# Substitutions in an antibody against the toxin ParE1

The antibody Fv studied here covered a largely helical surface of ParE1, a toxin from *Caulobacter*. On that surface, a hydrophobic patch of leucine, isoleucine and tryptophan side chains lay among acidic and basic residues. All structures and outcomes came from computation, and none was measured experimentally.

Target sequence: MKPYRLSRRAKADLDDIWTYSEQRWGVEQAADYARELQATIEMIAEHPGMGQPDENLRAGYRRCASGSHVVFYRVGVRVEIIRVLHQSMNARAHLG

Starting antibody: VH: QVQLLESGAVLARPGTSVKISCKASGFDLDFTEMHWVKQRPGQGLEWIGGNLVRFNYPMYDPKFQGRVTITADTSTSTVFMELSSLRSEDTAVYYCARERKGVLAYWGQGTLVTVSS VL: DIQMTQSPSSLSASVGDRVTITCKASQDISNKLSWYQQKPEKAPKSLIYYSNYLSDGVPSRFSGSGSGTDYTLTISSLQPEDFATYYCLQGRYTINTFGGGTKVEIK

In silico complex, binder last:
Amino acid sequence: MKPYRLSRRAKADLDDIWTYSEQRWGVEQAADYARELQATIEMIAEHPGMGQPDENLRAGYRRCASGSHVVFYRVGVRVEIIRVLHQSMNARAHLG
Amino acid sequence: QVQLLESGAVLARPGTSVKISCKASGFDLDFTEMHWVKQRPGQGLEWIGGNLVRFNYPMYDPKFQGRVTITADTSTSTVFMELSSLRSEDTAVYYCARERKGVLAYWGQGTLVTVSS
Amino acid sequence: DIQMTQSPSSLSASVGDRVTITCKASQDISNKLSWYQQKPEKAPKSLIYYSNYLSDGVPSRFSGSGSGTDYTLTISSLQPEDFATYYCLQGRYTINTFGGGTKVEIK
Repeated sequence: MKPYRLSRRAKADLDDIWTYSEQRWGVEQAADYARELQATIEMIAEHPGMGQPDENLRAGYRRCASGSHVVFYRVGVRVEIIRVLHQSMNARAHLG
Repeated sequence: QVQLLESGAVLARPGTSVKISCKASGFDLDFTEMHWVKQRPGQGLEWIGGNLVRFNYPMYDPKFQGRVTITADTSTSTVFMELSSLRSEDTAVYYCARERKGVLAYWGQGTLVTVSS
Repeated sequence: DIQMTQSPSSLSASVGDRVTITCKASQDISNKLSWYQQKPEKAPKSLIYYSNYLSDGVPSRFSGSGSGTDYTLTISSLQPEDFATYYCLQGRYTINTFGGGTKVEIK
């Protein structure tokens, strides 16, 4: 299994998702959702081509849905997870 | 290659506490879920608890709530379980395990804790 | 709190036999069930996850089935190395629960 790397912003995104989910739905549902995100990220690391190319957003970026969120990543020596954003968010605004 | 290396056997007296460690290698501990499992001699497996390491939100079986603390130190890639107010029923092998895709996919070799007066 | 009833608690069988082990949950666990093999003085080893997917390196003579509350592990043709104790684990919610175990003895 190839390792992956979470960017600093992706780590912050995961922390925000946890805080929101735990406050809104409680720890059991937040844990289930976090496990789903982790499983998606591990599948991306094993199969980097599974996501859709997102060249319009930025060259080399790919995206893959997980629940109500979208995992943005790029493939280099290893997979780098760039952001984890809610499907309703404007990706261009949040990637800068 | 994922490896989980647990700390050595412990001999403890009733009423004291024990803290055992599980050093992880071959993966990033930060975004993982780690579990602890008890097995008394000649008995079955008993789930103690787990922890979503990044969020430090441990979850415990009610039988252990109040006596167990599961923590992690990502800088040393180590998970800990502390069990307090030890009693003879706590004599067991304690396994750490890494959860992946809904299964305890990787296991430590176990730590024997013996509680005797 | 979800209770798991695993049966039988033990069985004896011959090499080549078909062996079936069952786990019943006190409520629906939505295929969030895994199976483990444990040999004496060894850590458990995962066999099956999500009710019916084989873990890496597990021989195809092992299979899992079931849904809802009723789950089954099958060994289609028992081999000498399959002497072990088998456990199910439910993981539907935050609290996980092992079945009581099934000791399989080879005659």

Residues are numbered sequentially along each chain, not by an antibody scheme. Each variant was made from, and compared with, the best design so far, called the baseline.

## 1. Heavy-chain Phe55→Met

Heavy-chain Phe55, in CDR-H2, rested against target Leu14 and Trp18. With methionine there, the variant scored far below the baseline. It could not be placed reliably on the target, so its contacts were unknown, but a flexible side chain may have been a poor replacement for a flat ring.

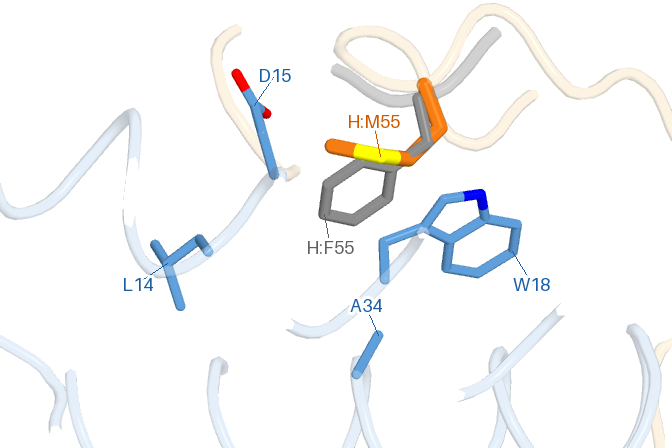
Heavy-chain Phe55→Met, with the old side chain in gray, the new one in orange, and target Leu14, Asp15, Trp18 and Ala34 in blue. Throughout, dashed lines are the polar contacts of just the one model drawn; a bond that most other predictions lack is treated as absent in the text.

## 2. Light-chain Ile95→Arg

In CDR-L3, light-chain Ile95 had no consistent contact with the target. The arginine variant scored above the baseline and replaced it. Arginine found no lasting partner either, although heavy-chain Asp28 gained a salt bridge to target Lys2. The benefit may have been indirect, since contacts at the substituted position did not explain it.

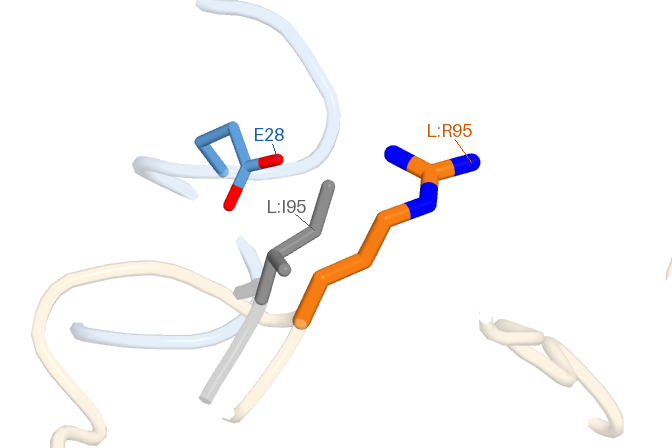
Light-chain Ile95→Arg, shown with target Glu28.

## 3. Heavy-chain Thr32→Gln

Heavy-chain Thr32, in CDR-H1, lacked a regular partner on the target. Changing it to glutamine gave a score below the baseline. The new amide hydrogen-bonded to target Gln38 and Glu42, while heavy-chain Asp28 lost its salt bridge to target Lys2. Accommodating the longer side chain may have cost more than its hydrogen bonds returned.

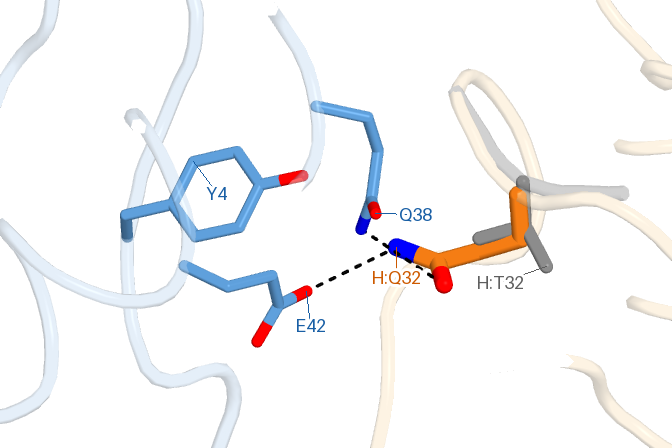
Heavy-chain Thr32→Gln beside target Tyr4, Gln38 and Glu42.

## 4. Heavy-chain Glu33→Asp

The next CDR-H1 residue, heavy-chain Glu33, formed a salt bridge with target Arg35. Aspartate, one methylene shorter, scored below the baseline.

The bridge survived, but the antibody shifted. It gained contacts with target Ala34 and Glu28, while heavy-chain Asp28 left target Lys2 and heavy-chain Leu52 left target Trp18. Holding the same bridge with a shorter side chain possibly pulled the antibody into a less favorable position.

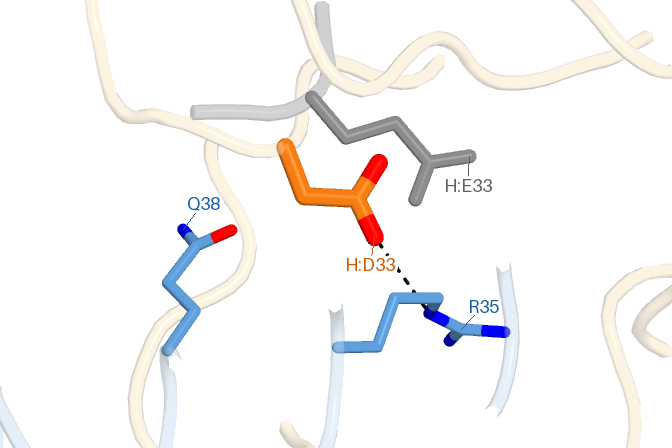
Heavy-chain Glu33→Asp with target Arg35 and Gln38.

## 5. Heavy-chain Arg100→Leu

From CDR-H3, heavy-chain Arg100 made salt bridges to target Glu42 and Glu46. The leucine variant scored far below the baseline.

Leucine lay against target Glu42 but could not pair with either charge. Heavy-chain Asp28 also lost target Lys2, and light-chain Lys32 lost its bridge to target Asp32. In this baseline, the new packing apparently could not make up for the missing charge pairs.

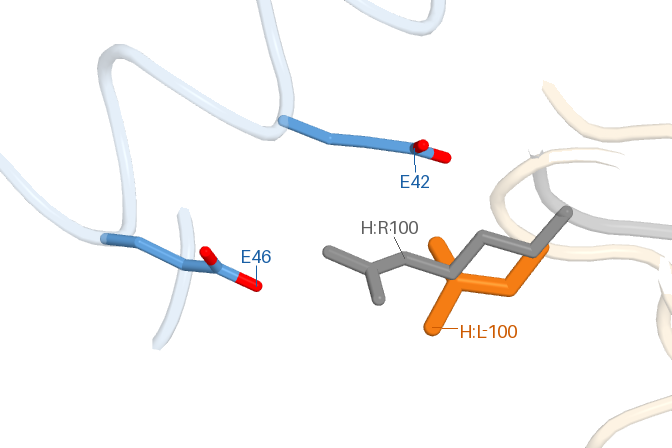
Heavy-chain Arg100→Leu near target Glu42 and Glu46.

## 6. Heavy-chain Phe31→Glu

Heavy-chain Phe31, in CDR-H1, nestled among target Leu14, Leu37, Gln38 and Ile41. Glutamate put the score far below the baseline.

In a shifted pose, it formed a salt bridge with target Lys2, touched target Leu6 and made a backbone hydrogen bond to target Gln38. Salt bridges to target Glu42 and Asp32 disappeared. The likely problem was that a carboxylate, which prefers water, could not fill the ring's largely hydrophobic site.

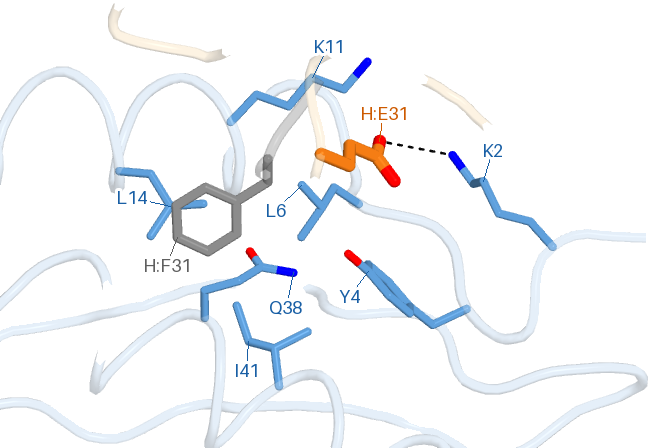
Heavy-chain Phe31→Glu among target residues including Lys2, Leu6, Leu14, Gln38 and Ile41.

## 7. Heavy-chain Phe55→His

Histidine replaced the heavy-chain Phe55 ring that lay against target Leu14 and Trp18. This variant scored far below the baseline. The smaller, more polar ring kept contact with target Trp18 but not Leu14. Taken with the methionine result, this suggested that the site favored a side chain both aromatic and hydrophobic.

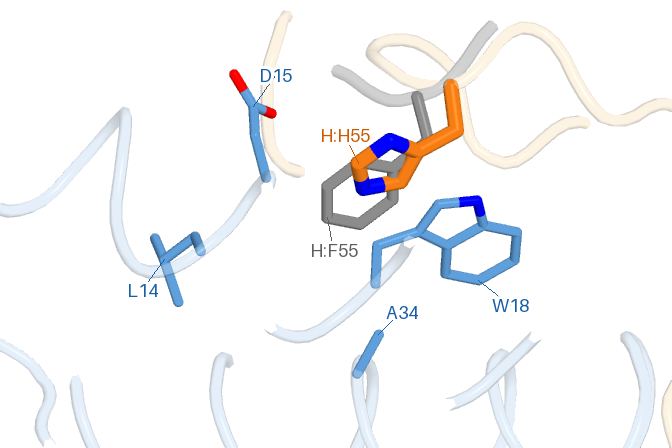
Heavy-chain Phe55→His with target Leu14, Asp15, Trp18 and Ala34.

## 8. Light-chain Thr94→Lys

Light-chain Thr94, in CDR-L3, sat against target Glu28 and hydrogen-bonded to it through both side chain and backbone. With lysine, the score fell far below the baseline.

Lysine only grazed target Glu28 and Asp32, and the antibody moved, losing the contacts of heavy-chain Asp28 with target Lys2 and heavy-chain Leu52 with target Trp18. Despite its complementary charge, lysine was probably too long for this close approach.

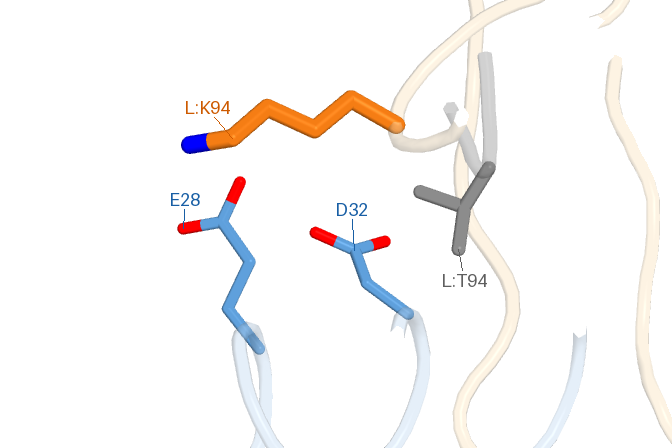
Light-chain Thr94→Lys near target Glu28 and Asp32, with the old antibody overlaid on the new pose.

## 9. Light-chain Arg92→Lys

Also in CDR-L3, light-chain Arg92 made only glancing contact with target Asp32. Lysine scored about level with the baseline and was not adopted. Its contact was just as faint, consistent with a peripheral position that accepted either positive side chain.

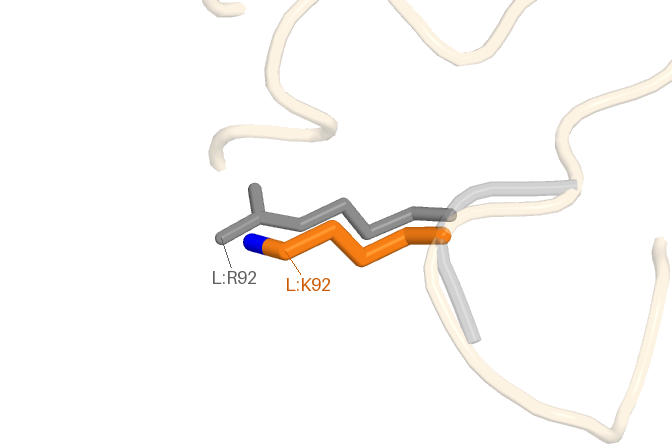
Light-chain Arg92→Lys, with no target residue near enough to be drawn.

## 10. Heavy-chain Asp30→Glu

Heavy-chain Asp30, in CDR-H1, just brushed target Lys11. Lengthened to glutamate, it scored far below the baseline. No dependable pose emerged, and the faint original contact did not explain so large a drop from so conservative a substitution.

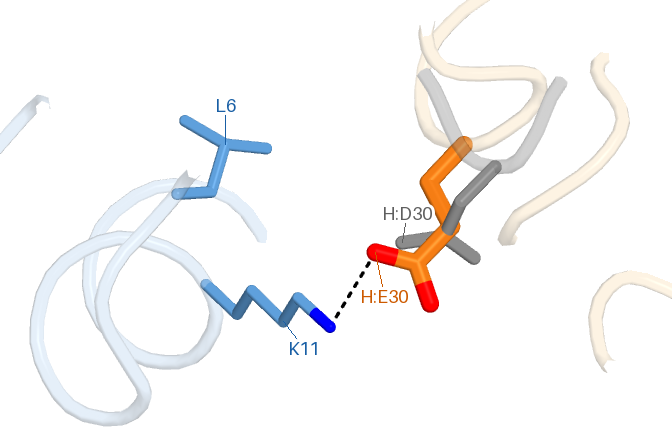
Heavy-chain Asp30→Glu with target Leu6 and Lys11.

## 11. Heavy-chain Glu33→Thr

Threonine replaced heavy-chain Glu33, the salt-bridge partner of target Arg35. The variant scored above the baseline, and the substitution was carried forward alongside light-chain Ile95→Arg.

Threonine hydrogen-bonded to target Gln38. Heavy-chain Tyr57 gained contact with target Ala31, and heavy-chain Lys101 gained a backbone hydrogen bond to target Glu42. Heavy-chain Arg100 now leaned on that glutamate without a salt bridge, while light-chain contacts from Lys32 to target Asp32 and from Tyr93 to target Glu28 were lost. Unlike aspartate, a short neutral residue may have let the loops settle without being tethered to target Arg35.

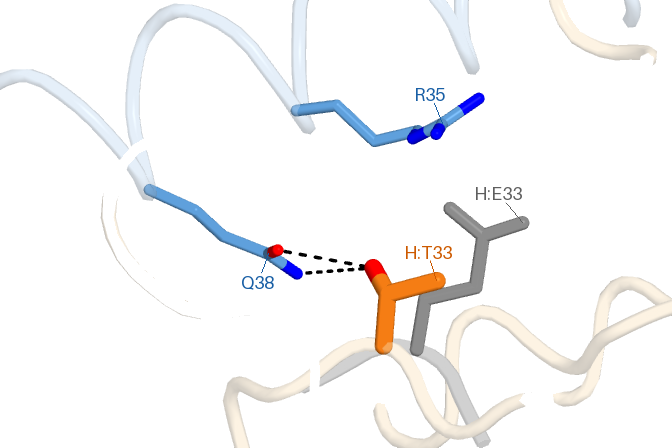
Heavy-chain Glu33→Thr beside target Arg35 and Gln38.

## 12. Heavy-chain Leu52→Arg

In CDR-H2, heavy-chain Leu52 touched target Trp18 and Ala31. The arginine variant scored below the baseline.

Arginine lay against target Ala34 and Gln38 instead. Heavy-chain Thr33 lost its hydrogen bond, and heavy-chain Phe31 traded packing against target Gln38 and Ile41 for contact with target Lys11 and a backbone hydrogen bond. The long, charged side chain probably crowded its neighbors around target Gln38.

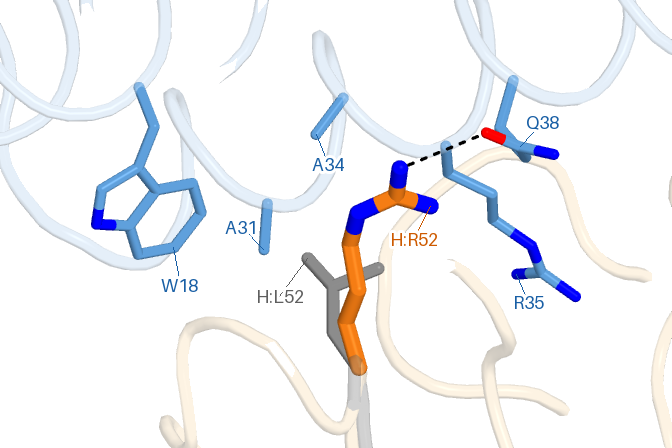
Heavy-chain Leu52→Arg among target Trp18, Ala31, Ala34, Arg35 and Gln38.

## 13. Light-chain Thr94→Ser

In this baseline, light-chain Thr94 simply rested against target Glu28. Serine scored about the same, so threonine stayed. The serine hydrogen-bonded to the backbone of target Glu28 and, through its own backbone, to target Asp32. Set against lysine, it suggested that the position suited small, hydroxyl-bearing residues.

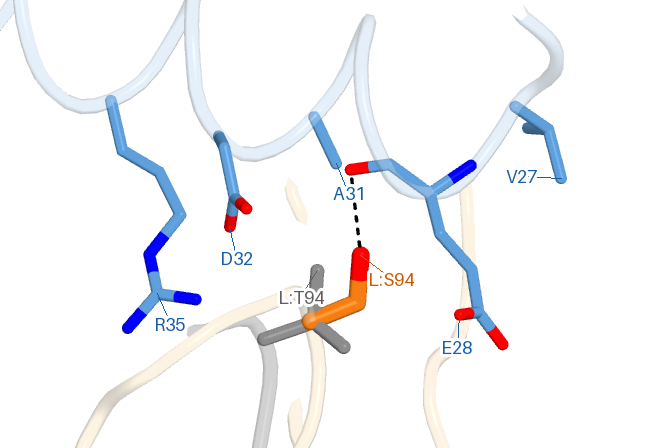
Light-chain Thr94→Ser with target Val27, Glu28, Ala31, Asp32 and Arg35.

## 14. Heavy-chain Thr32→Ala

Heavy-chain Thr32 now made marginal contact with target Gln38. Trimming it to alanine brought the score below the baseline.

Alanine had no persistent contact. Heavy-chain Phe31 slipped from target Gln38 and Ile41 toward Lys11, and heavy-chain Thr33 lost its hydrogen bond. Since both glutamine and alanine fared worse, threonine may have helped shape CDR-H1 and position its neighbors.

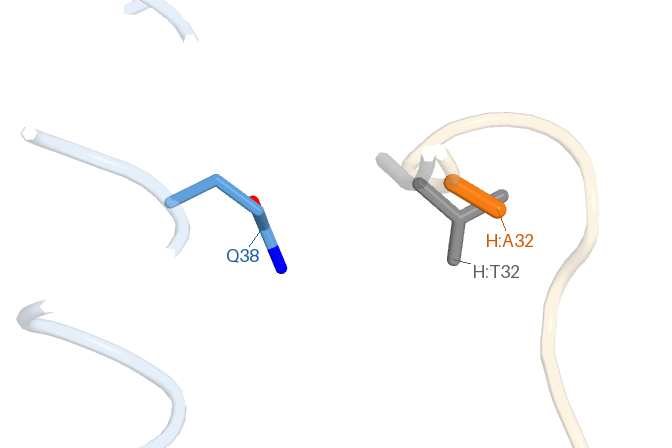
Heavy-chain Thr32→Ala next to target Gln38.

## 15. Heavy-chain Arg98→Tyr

Heavy-chain Arg98, in CDR-H3, scarcely reached target Glu42 in this baseline. The tyrosine variant scored on a par with it and was not kept.

Tyrosine's contact was equally slight. Elsewhere, heavy-chain Gly26 gained a backbone hydrogen bond with target Met1, heavy-chain Asp30 bridged to target Lys11, and heavy-chain Phe31 exchanged target Leu6 for Ala34. These rearrangements apparently brought no net benefit.

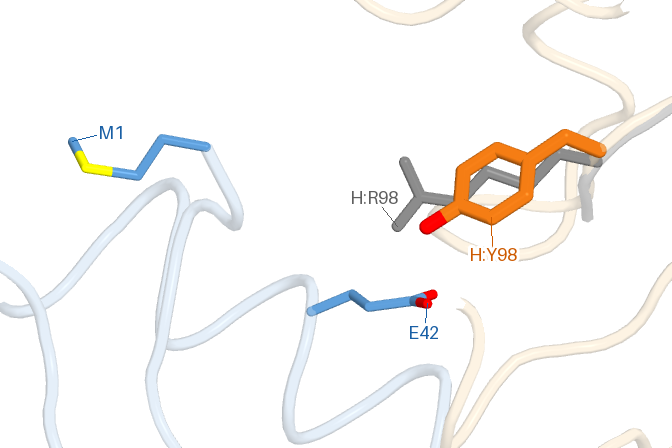
Heavy-chain Arg98→Tyr with target Met1 and Glu42.

## 16. Heavy-chain Arg100→Leu

Heavy-chain Arg100 now lay against target Met1 and Glu42 and made a salt bridge to target Glu46. Leucine scored above the baseline and was kept.

As in variant 5, it touched target Glu42, yet the outcome was reversed. The two baselines differed only by heavy-chain Glu33→Thr, after which the arginine no longer bridged to target Glu42. Removing its charge probably cost less as a result, and leucine could still cover the glutamate's nonpolar stem.

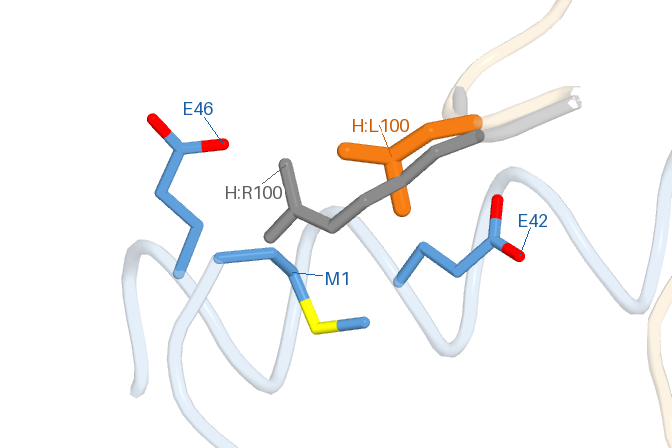
Heavy-chain Arg100→Leu near target Met1, Glu42 and Glu46.

## The resulting design

Variant 16 was the best overall and scored far above the starting antibody. It combined heavy-chain Glu33→Thr/Arg100→Leu with light-chain Ile95→Arg, and its interface was predicted with confidence.

Final antibody: VH: QVQLLESGAVLARPGTSVKISCKASGFDLDFTTMHWVKQRPGQGLEWIGGNLVRFNYPMYDPKFQGRVTITADTSTSTVFMELSSLRSEDTAVYYCARELKGVLAYWGQGTLVTVSS VL: DIQMTQSPSSLSASVGDRVTITCKASQDISNKLSWYQQKPEKAPKSLIYYSNYLSDGVPSRFSGSGSGTDYTLTISSLQPEDFATYYCLQGRYTRNTFGGGTKVEIK

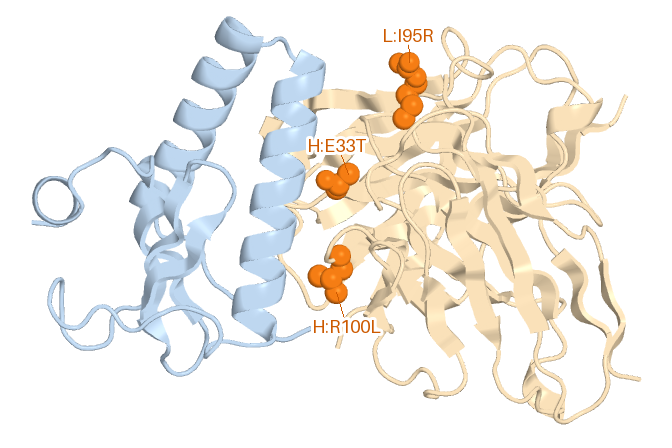
The final complex, with the target in pale blue, the antibody in pale orange and the substituted side chains as orange spheres.

## What ParE1 wanted from a binder

The predictions favored a hydrophobic center. Heavy-chain Phe31 sat among target Leu6, Leu14, Leu37, Gln38 and Ile41, while heavy-chain Leu52, Phe55 and the untested Tyr57 gathered around target Trp18.

Around that center, they favored small polar residues: threonine at heavy-chain positions 32 and 33, near target Gln38, and threonine or serine at light-chain position 94, against target Glu28. Arginine was preferred to isoleucine at light-chain position 95, for unclear reasons.

The final model also paired heavy-chain Arg54, Glu99 and Lys101 with target Asp15, Arg35 and Glu46, respectively, and light-chain Lys32 with target Glu36, although none of these positions was varied. Leucine at heavy-chain position 100 was favored only once heavy-chain Thr33 was present, so a rejected substitution can merit another try after the interface changes.

The predictions argued against charged residues in the hydrophobic center, replacing either central phenylalanine, and longer side chains at heavy-chain positions 30 and 32 or light-chain position 94. A new hydrogen bond or salt bridge did not by itself ensure stronger predicted binding.